Engineer: The surface this nanobody covers on a fungal thiamine-triphosphatase is mostly beta strands, with hydrophobic patches among charged and polar side chains.

The target sequence is MMLRSLPAFSGILEVERKFCSFAVQELTANNGTPRFQSIRSLGQWKIHDVYYDRSNLLSSAGVWIRQRNGQWEAKVKKGGNFTNSRFEELSDPRDISRCIRDLTGIESTEQQQFGLKCIASLSTIRKAWIADSEFRIVLDTMDFGHTVGEVELQQQANFRAAMGSSIEQQKQKRMQEMDDRIAKFMERYSWAFCPGEPKGKLTAYFERDTA

The starting nanobody is QVQLVESGGGLVQAGGSLRLSCAASGRSISGYSVGWFRQAPGKEREIVGAIGARGTNDYYADSVRGRVTISRDYAQNTVYLQMNSLKPEDTAVYYCAAAKVNRVVKVFFPAVLQYWGQGTQVTVSS

The predicted pose of the binder on its target:
Amino acid sequence: MMLRSLPAFSGILEVERKFCSFAVQELTANNGTPRFQSIRSLGQWKIHDVYYDRSNLLSSAGVWIRQRNGQWEAKVKKGGNFTNSRFEELSDPRDISRCIRDLTGIESTEQQQFGLKCIASLSTIRKAWIADSEFRIVLDTMDFGHTVGEVELQQQANFRAAMGSSIEQQKQKRMQEMDDRIAKFMERYSWAFCPGEPKGKLTAYFERDTA
Amino acid sequence: QVQLVESGGGLVQAGGSLRLSCAASGRSISGYSVGWFRQAPGKEREIVGAIGARGTNDYYADSVRGRVTISRDYAQNTVYLQMNSLKPEDTAVYYCAAAKVNRVVKVFFPAVLQYWGQGTQVTVSS
């Protein structure tokens, strides 16, 4: 057997920070000081999310499985809290199945909904912008009346295990750098974001009035 | 491992049409979302539109909506940008880029895009 490179990772890293709402009526280049270097509306669209779990087993482990507009994805929390979250995103069904098997022992397929049950179904109207060419700003309004915003970065990352630096250490370092950049961005443009304690979509969903 | 090459650019009169091609080699890009971008002199690069990996949602920038269509030819491993009713402000270098993501909206993050073409010039005369 020939020597091969050390274990490798290829995937999307997602880092985000939540906010309650905008502190301005319109998110434009001229609404505050300093001005955005650039800002462009991406428009708005409807998102339909269906979340899957099994008696909170995955969510307790920091894993969220959903079908967004019919497409499966998994978010694996790598740090932060509910307001400044770091995720590894999986979209390949084989990677999702492996993640679930590693956590639960359940061997299943995409066609079997990974052996999971629907726990939430919600629709969102999302408005989005790209600021300074790379930061996505979104404002989400859920069909049960909740609104929450996010500033996010996403990045394709490719790592190989190396002496003195595991793949997990490399992921954490990269996500910390991304979070620092989001924090500095939000501080620079603090005029745009309302202060407060934002509430995430799923938390608000389970706290909603279903009468 | 994937190389993207744009072609089909050139000089065209206002009101005309042009079809750009983004040919991929090295491996199939059927599992990739592909974005078309453009950069005019002195301006920042901007997205024109994108097409998803599995025939999922298309996206078109407001500045070109109704005038452009993105399509795939799976057999040729190629993505096309059809542009109609061209205007002088469409003059730019056009790039394609690809990411292995299911959702087309991910192509808005420049750091998600794994492969970029070298670009093809489109010049629209008045």

Analyst: The structures and binding outcomes are all computed predictions, with no measurements behind them. Numbering runs sequentially along each chain, not by an antibody scheme. Each mutant is compared with the parent sequence, meaning the best design so far.

Engineer: In the binder's CDR3, Asn102 hydrogen-bonds to the backbone of target Ser91, and Val105 grazes target Trp45 and Arg136. Does Asn102→Ser/Val105→Glu retain, exceed or fall short of the starting design's predicted binding?

Analyst: It far exceeds it in the predictions and becomes the parent sequence. Ser102 only brushes target Gln71, while Glu105 packs against target Trp45, as binder Tyr59 and Phe108 now do too. Better coverage of that tryptophan may explain the gain, though neither substitution can be credited alone.

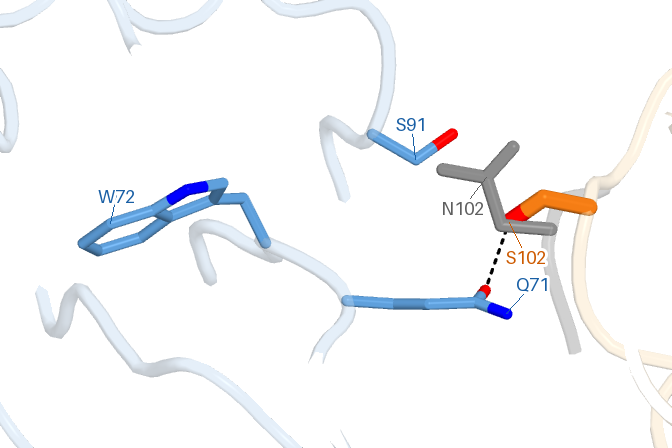
Asn102→Ser near target Gln71, Trp72 and Ser91, with the old side chain gray, the new one orange and target residues blue. Here and below, any dashes link polar atoms that lie close in one sampled model; only those that persist from model to model count as bonds in the text.

Engineer: Thr56 in CDR2 rests against target Gln71, which Ser102 skims. Does Thr56→His/Ser102→Tyr reduce predicted affinity?

Analyst: Yes, predicted affinity drops sharply. His56 has no stable contact, and although Tyr102 reaches target Ser91, Asp92 and Pro93, binder Pro110 leaves target Glu134. The larger rings may shift how the loops sit.

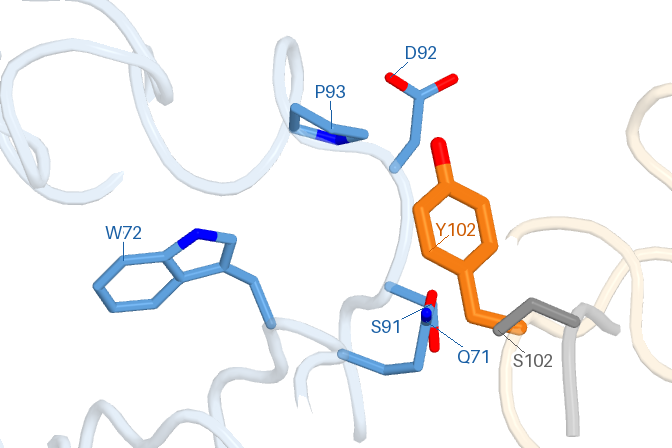
Ser102→Tyr with target Gln71, Ser91, Asp92 and Pro93.

Engineer: In CDR3, Phe109 lies against target Arg136, Glu152, Leu153 and Gln154. Binder Ala111 touches target Gln155 and pairs backbones with Gln156. Is Phe109→Gln/Ala111→Gln a predicted upgrade or downgrade?

Analyst: A large predicted downgrade. No reliable bound arrangement emerges, so there are no new contacts to interpret. Glutamine plausibly cannot replace the broad face of the phenyl ring.

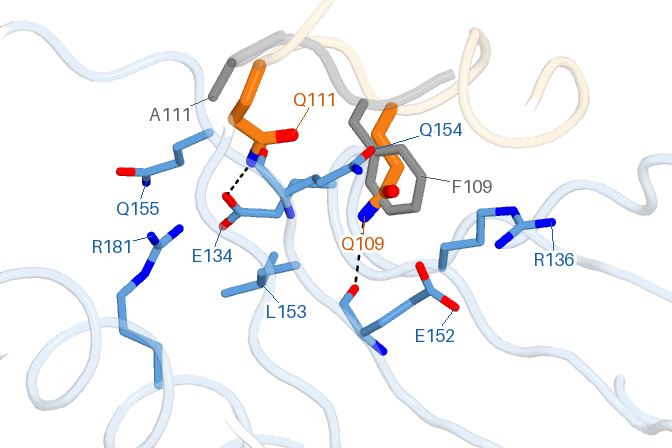
Phe109→Gln/Ala111→Gln with target Arg136 and Glu152 through Gln155.

Engineer: Binder Ser102 grazes target Gln71, and Val112 in CDR3 nestles among target Ile12, Gln154 and Gln155. Is Ser102→Asp/Val112→Leu expected to enhance or reduce affinity?

Analyst: It is expected to reduce it greatly. Asp102 makes only glancing contacts and Leu112 adds target Gln156, but binder Tyr59 and Glu105 lose target Trp45, and binder Val101 loses target Ile12. The added charge or bulk may displace neighboring residues.

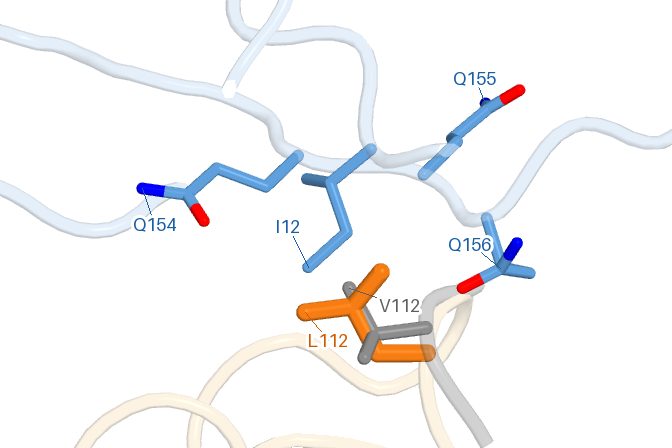
Val112→Leu with target Ile12, Gln154, Gln155 and Gln156.

Engineer: In CDR3, Arg103 lies against target Arg68 and forms a salt bridge with Glu73. Binder Lys106 bridges to target Glu89 and both touches and hydrogen-bonds to Gln154. I'm curious whether Arg103→Asn/Lys106→Ser leaves the modelled target bound more firmly.

Analyst: Yes, more firmly by prediction, so this becomes the parent sequence. Both salt bridges go: Asn103 skims target Glu73, and Ser106 keeps the Gln154 hydrogen bond. In CDR2, Arg54 gains a salt bridge to target Glu110, while Thr56 and Tyr59 hydrogen-bond to target Gln71 and the Leu42 backbone, respectively. Removing positive charge beside target Arg68 may help the binder settle.

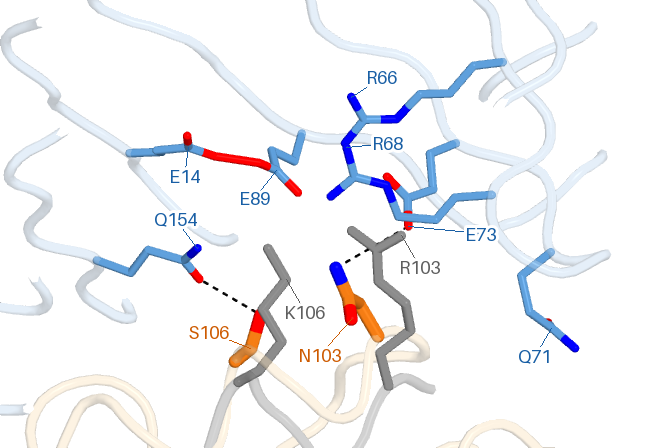
Arg103→Asn/Lys106→Ser with target Arg66, Arg68, Glu73, Glu89 and Gln154.

Engineer: In CDR3, Pro110 rests on target Glu134, and Ala111 meets target Gln155 and the Gln156 backbone. Does Pro110→Tyr/Ala111→Thr improve predicted binding?

Analyst: No, it makes predicted binding worse. Thr111 keeps alanine's contacts and adds a hydrogen bond to the target Gln154 backbone, but Tyr110 finds no lasting partner. Proline's packing and rigidity may be worth more than that bond.

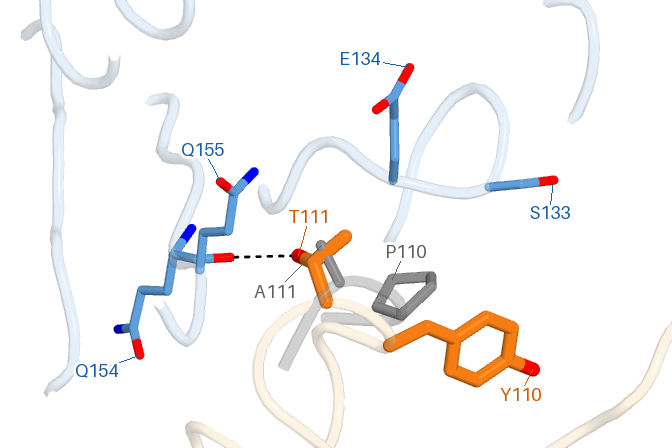
Pro110→Tyr/Ala111→Thr with target Ser133, Glu134, Gln154 and Gln155.

Engineer: Binder Tyr59 lies against target Leu42 and Trp45 and hydrogen-bonds to the Leu42 backbone. Binder Ser102 now hydrogen-bonds to target Ser91. Does Tyr59→Leu/Ser102→Met retain, exceed or fall short of the parent sequence's computed binding?

Analyst: Its computed binding falls short. Leu59 touches only Trp45, and Met102 simply leans on Ser91. Losing the hydroxyls and their hydrogen bonds is a likely cause.

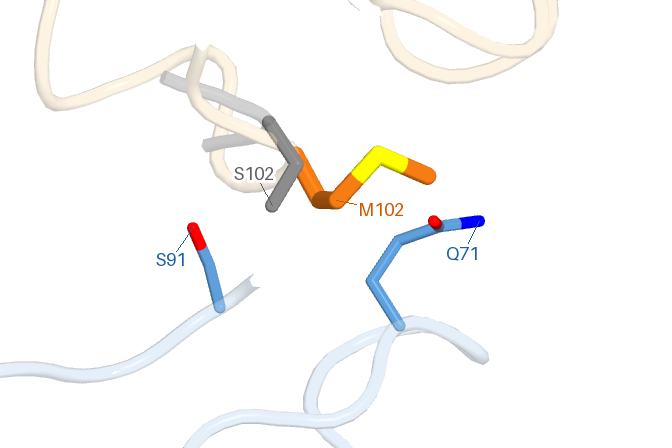
Ser102→Met with target Gln71 and Ser91.

Engineer: Binder Phe109 covers target Arg136 and Glu152 through Gln154, while Val112 meets target Ile12, Gln154 and Gln155. Does Phe109→Gly/Val112→Phe reduce modelled affinity?

Analyst: Yes, modelled affinity falls steeply, and the mutant cannot be placed with confidence. Glycine probably leaves a gap and loosens the loop, while phenylalanine may crowd valine's site.

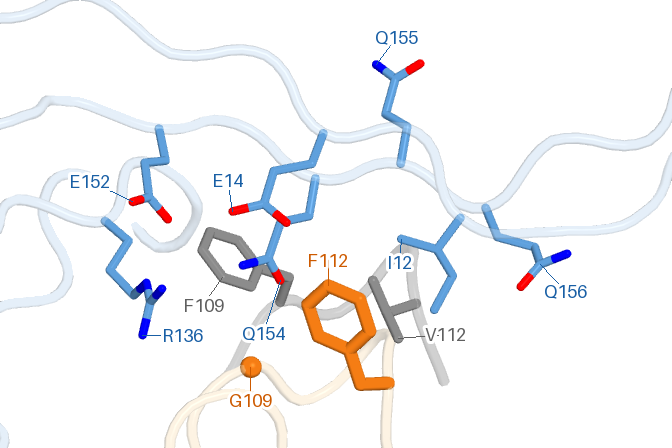
Phe109→Gly/Val112→Phe with target Ile12, Arg136, Glu152, Gln154 and Gln155.

Engineer: Gly52 in CDR2 has no consistent target contact, and Val101 in CDR3 touches target Ile12. Is Gly52→Asn/Val101→Thr an upgrade or a downgrade in predicted binding?

Analyst: A predicted upgrade, carried forward as the parent sequence. Asn52 brushes target Gln71, while Thr101 keeps Ile12 and hydrogen-bonds to target Ser91. Threonine offers valine's branched shape with a hydroxyl, which seems to suit this partly polar spot, although Asn52 may also contribute.

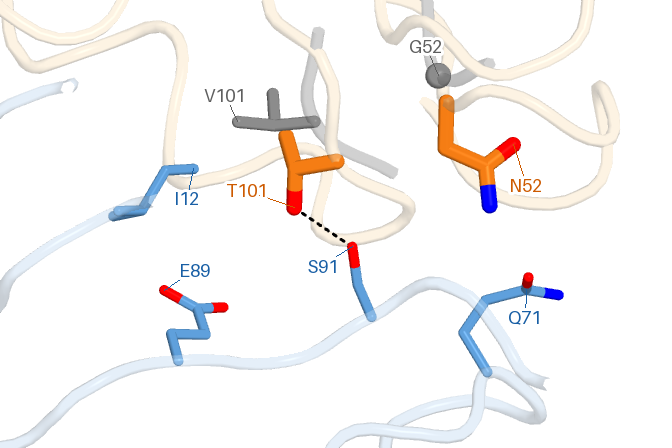
Gly52→Asn/Val101→Thr with target Ile12, Gln71, Glu89 and Ser91.

Engineer: Binder Tyr59 engages target Leu42 and Trp45. Binder Glu105 now touches and hydrogen-bonds to Trp45, with salt bridges to target Arg126 and Arg136. Is Tyr59→Phe/Glu105→Gln expected to be affinity-enhancing or affinity-reducing?

Analyst: Expected to be strongly reducing. Phe59 scarcely reaches Leu42, and Gln105 keeps Trp45 packing and hydrogen-bonds to Arg136 but forms no salt bridges. Binder Asn57 also trades its bond to target Asn69 for contact with Gln71. The side-chain shapes hardly change, which suggests that the hydroxyl, the charge or both matter.

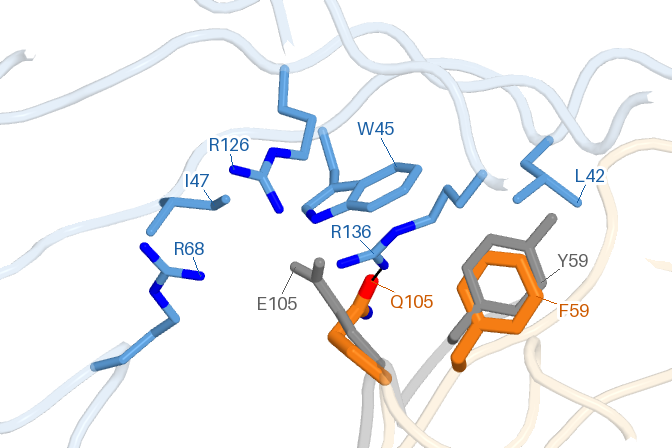
Tyr59→Phe/Glu105→Gln with target Leu42, Trp45, Arg126 and Arg136.

Engineer: Binder Thr56 now only grazes target Gln71, and Ser106 hydrogen-bonds to target Gln154. Is Thr56→Asp/Ser106→Asp predicted to hold the target more firmly?

Analyst: No, it is predicted to hold far less firmly. Asp56 hydrogen-bonds to Gln71, but Asp106 loses Gln154 and sits near target Glu89, where like charges probably repel. Binder Glu46, Asn57 and Thr101 also lose their respective contacts with target Arg40, Asn69 and Ile12.

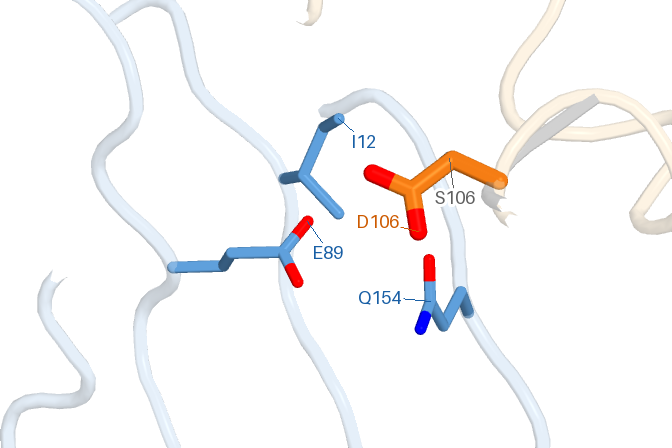
Ser106→Asp with target Ile12, Glu89 and Gln154.

Engineer: Binder Glu105 engages target Trp45, Arg126 and Arg136, and Val112 sits against target Ile12, Gln154 and Gln155. Does Glu105→Asp/Val112→His improve computed binding?

Analyst: No, computed binding is much worse, with no trustworthy complex to inspect. Aspartate keeps the charge but may lack the reach, and histidine may be too large or polar for valine's place.

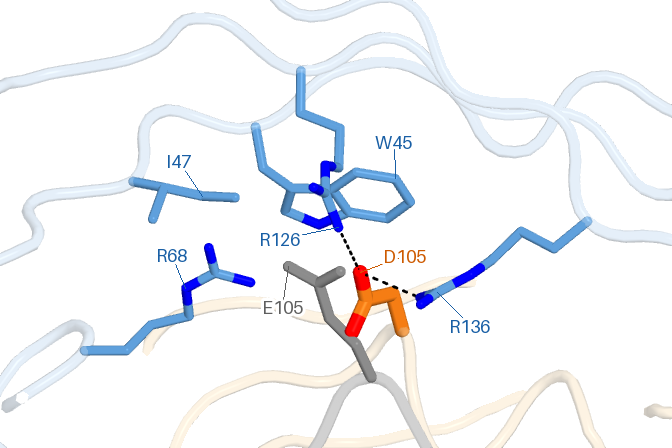
Glu105→Asp with target Trp45, Arg126 and Arg136.

Engineer: Binder Asn52 skims target Gln71, while Ser102 forms backbone-mediated hydrogen bonds with target Ser91. Does Asn52→Trp/Ser102→Gln retain, exceed or fall short of the parent sequence's predicted binding?

Analyst: It is predicted to fall far short. Its placement is too uncertain for contacts to explain why, though both larger side chains could be crowded near Gln71.

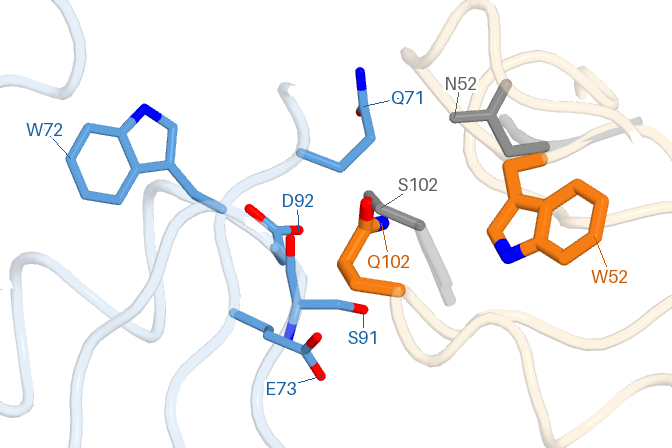
Asn52→Trp/Ser102→Gln laid onto the parent sequence's pose, with target Gln71, Trp72, Glu73 and Ser91.

Engineer: Binder Tyr59 holds target Leu42 and Trp45, and Val112 contacts target Ile12, Gln154 and Gln155. Does Tyr59→Trp/Val112→Leu reduce predicted affinity?

Analyst: Yes, predicted affinity decreases greatly. Trp59 keeps the packing but loses the Leu42 hydrogen bond. Leu112 again reaches target Gln156, while binder Ser106 and Ala111 lose their hydrogen bonds to target Gln154 and Gln156. Leucine might pry CDR3 off that strand, but its effect is not isolated.

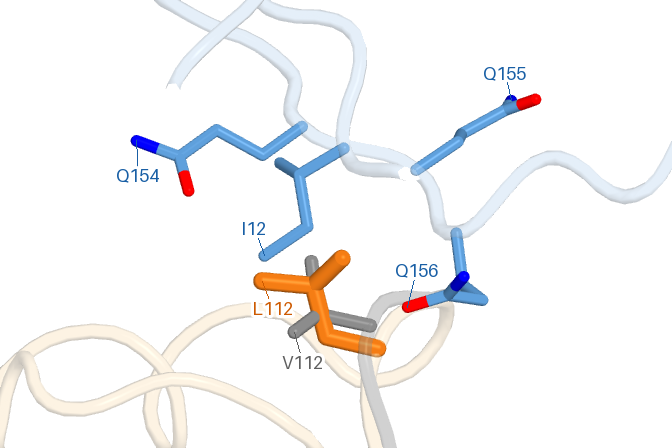
Val112→Leu beside target Ile12 and Gln154 through Gln156.

Engineer: In CDR2, Arg54 pairs with target Glu110, and Tyr59 spans target Leu42 and Trp45. Is Arg54→Lys/Tyr59→Gln a modelled upgrade or downgrade?

Analyst: A modelled downgrade. Lys54 preserves the salt bridge, but Gln59 keeps only Trp45, and binder Phe108 loses target Trp45 and Arg136. New contacts from binder Asp62 and Arg65 around target Leu42 apparently cannot make up for the lost aromatic packing.

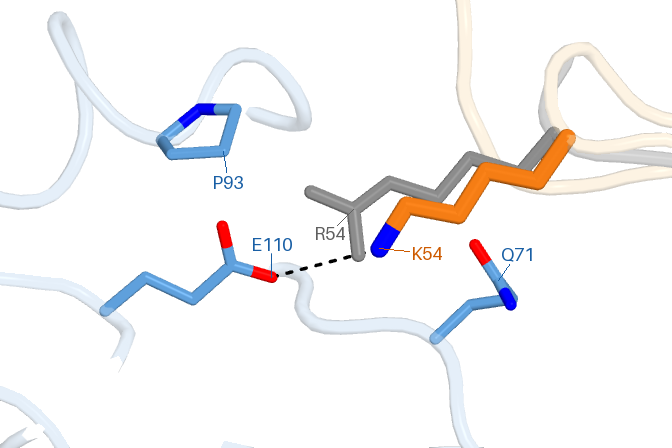
Arg54→Lys with target Gln71, Pro93 and Glu110.

Engineer: In CDR3, Phe108 lies across target Leu42, Trp45 and Arg136, and Ala111 meets target Gln155 and Gln156. Is Phe108→Ile/Ala111→Ser expected to enhance or reduce affinity?

Analyst: It is expected to reduce it. Ser111 preserves alanine's contacts, but Ile108 misses Leu42. Binder Glu105 swaps its Trp45 hydrogen bond for a salt bridge to target Arg68, and Asn103 bonds to target Glu73. Isoleucine may cover this patch less well than a flat ring.

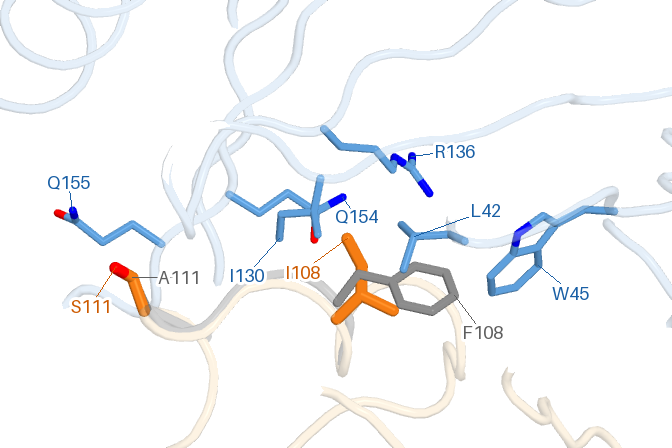
Phe108→Ile/Ala111→Ser with target Leu42, Trp45, Arg136 and Gln155.

Engineer: With binder Tyr59 on target Leu42 and Trp45, and binder Val112 on target Ile12, Gln154 and Gln155, does Tyr59→Asp/Val112→Arg improve predicted binding?

Analyst: No, predicted binding is far worse, and no dependable pose results. Both substitutions put charge against partly hydrophobic surfaces, where shedding water is probably costly.

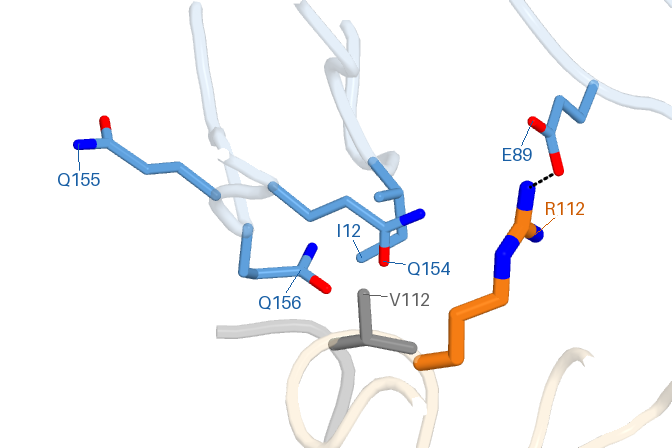
Val112→Arg with target Ile12, Glu89 and Gln154 through Gln156.

Engineer: In CDR2, Asn52 brushes target Gln71, and Asn57 hydrogen-bonds to the target Asn69 backbone. I'm curious whether Asn52→Ile/Asn57→His gives a firmer predicted hold.

Analyst: No, the predicted hold is much weaker. Neither new residue keeps a stable contact, and binder Tyr59 slips off target Trp45. The asparagines may help position CDR2.

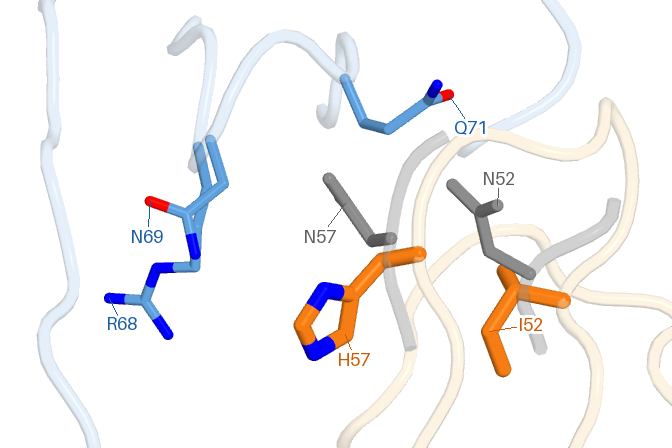
Asn52→Ile/Asn57→His with target Arg68, Asn69 and Gln71.

Engineer: Which design ranks best overall?

Analyst: The one carrying Gly52→Asn/Val101→Thr/Asn102→Ser/Arg103→Asn/Val105→Glu/Lys106→Ser. It is predicted to bind far better than the start, with a confidently modelled interface.

Its sequence is QVQLVESGGGLVQAGGSLRLSCAASGRSISGYSVGWFRQAPGKEREIVGAINARGTNDYYADSVRGRVTISRDYAQNTVYLQMNSLKPEDTAVYYCAAAKTSNVESVFFPAVLQYWGQGTQVTVSS

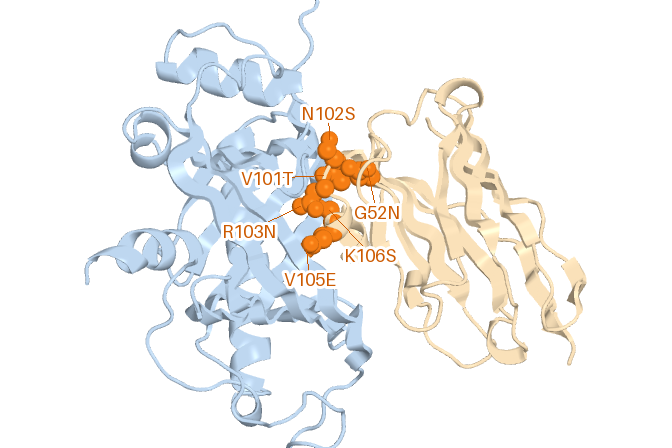
The final complex, with the target pale blue, the binder pale orange and side chains that differ from the start as orange spheres.

Engineer: What does this target want from a binder?

Analyst: The substitutions come in pairs, so preferences at single positions are inferences. Around target Leu42 and Trp45, the predictions favor binder Tyr59, with both ring and hydroxyl, and aromatic Phe108, alongside a Glu105 long enough to reach target Arg126 and Arg136. Along the target strand from Glu152 to Gln156 and its neighbors, they favor the binder's broad Phe109, rigid Pro110, small Ala111 and compact Val112.

Near target Glu89, Ser91 and Gln154, they favor small, neutral hydrogen-bonding side chains: binder Thr101, Ser102, Asn103 and Ser106. CDR2 appears to add support through Asn52, Asn57 and a positive charge at 54.

On the binder, the predictions argue against bulk at 102 or 112, negative charge at 106, and loss of the rings at 59, 108 or 109. They also disfavor gaining a local contact at the expense of the Trp45 packing or the hydrogen bonds along the target strand.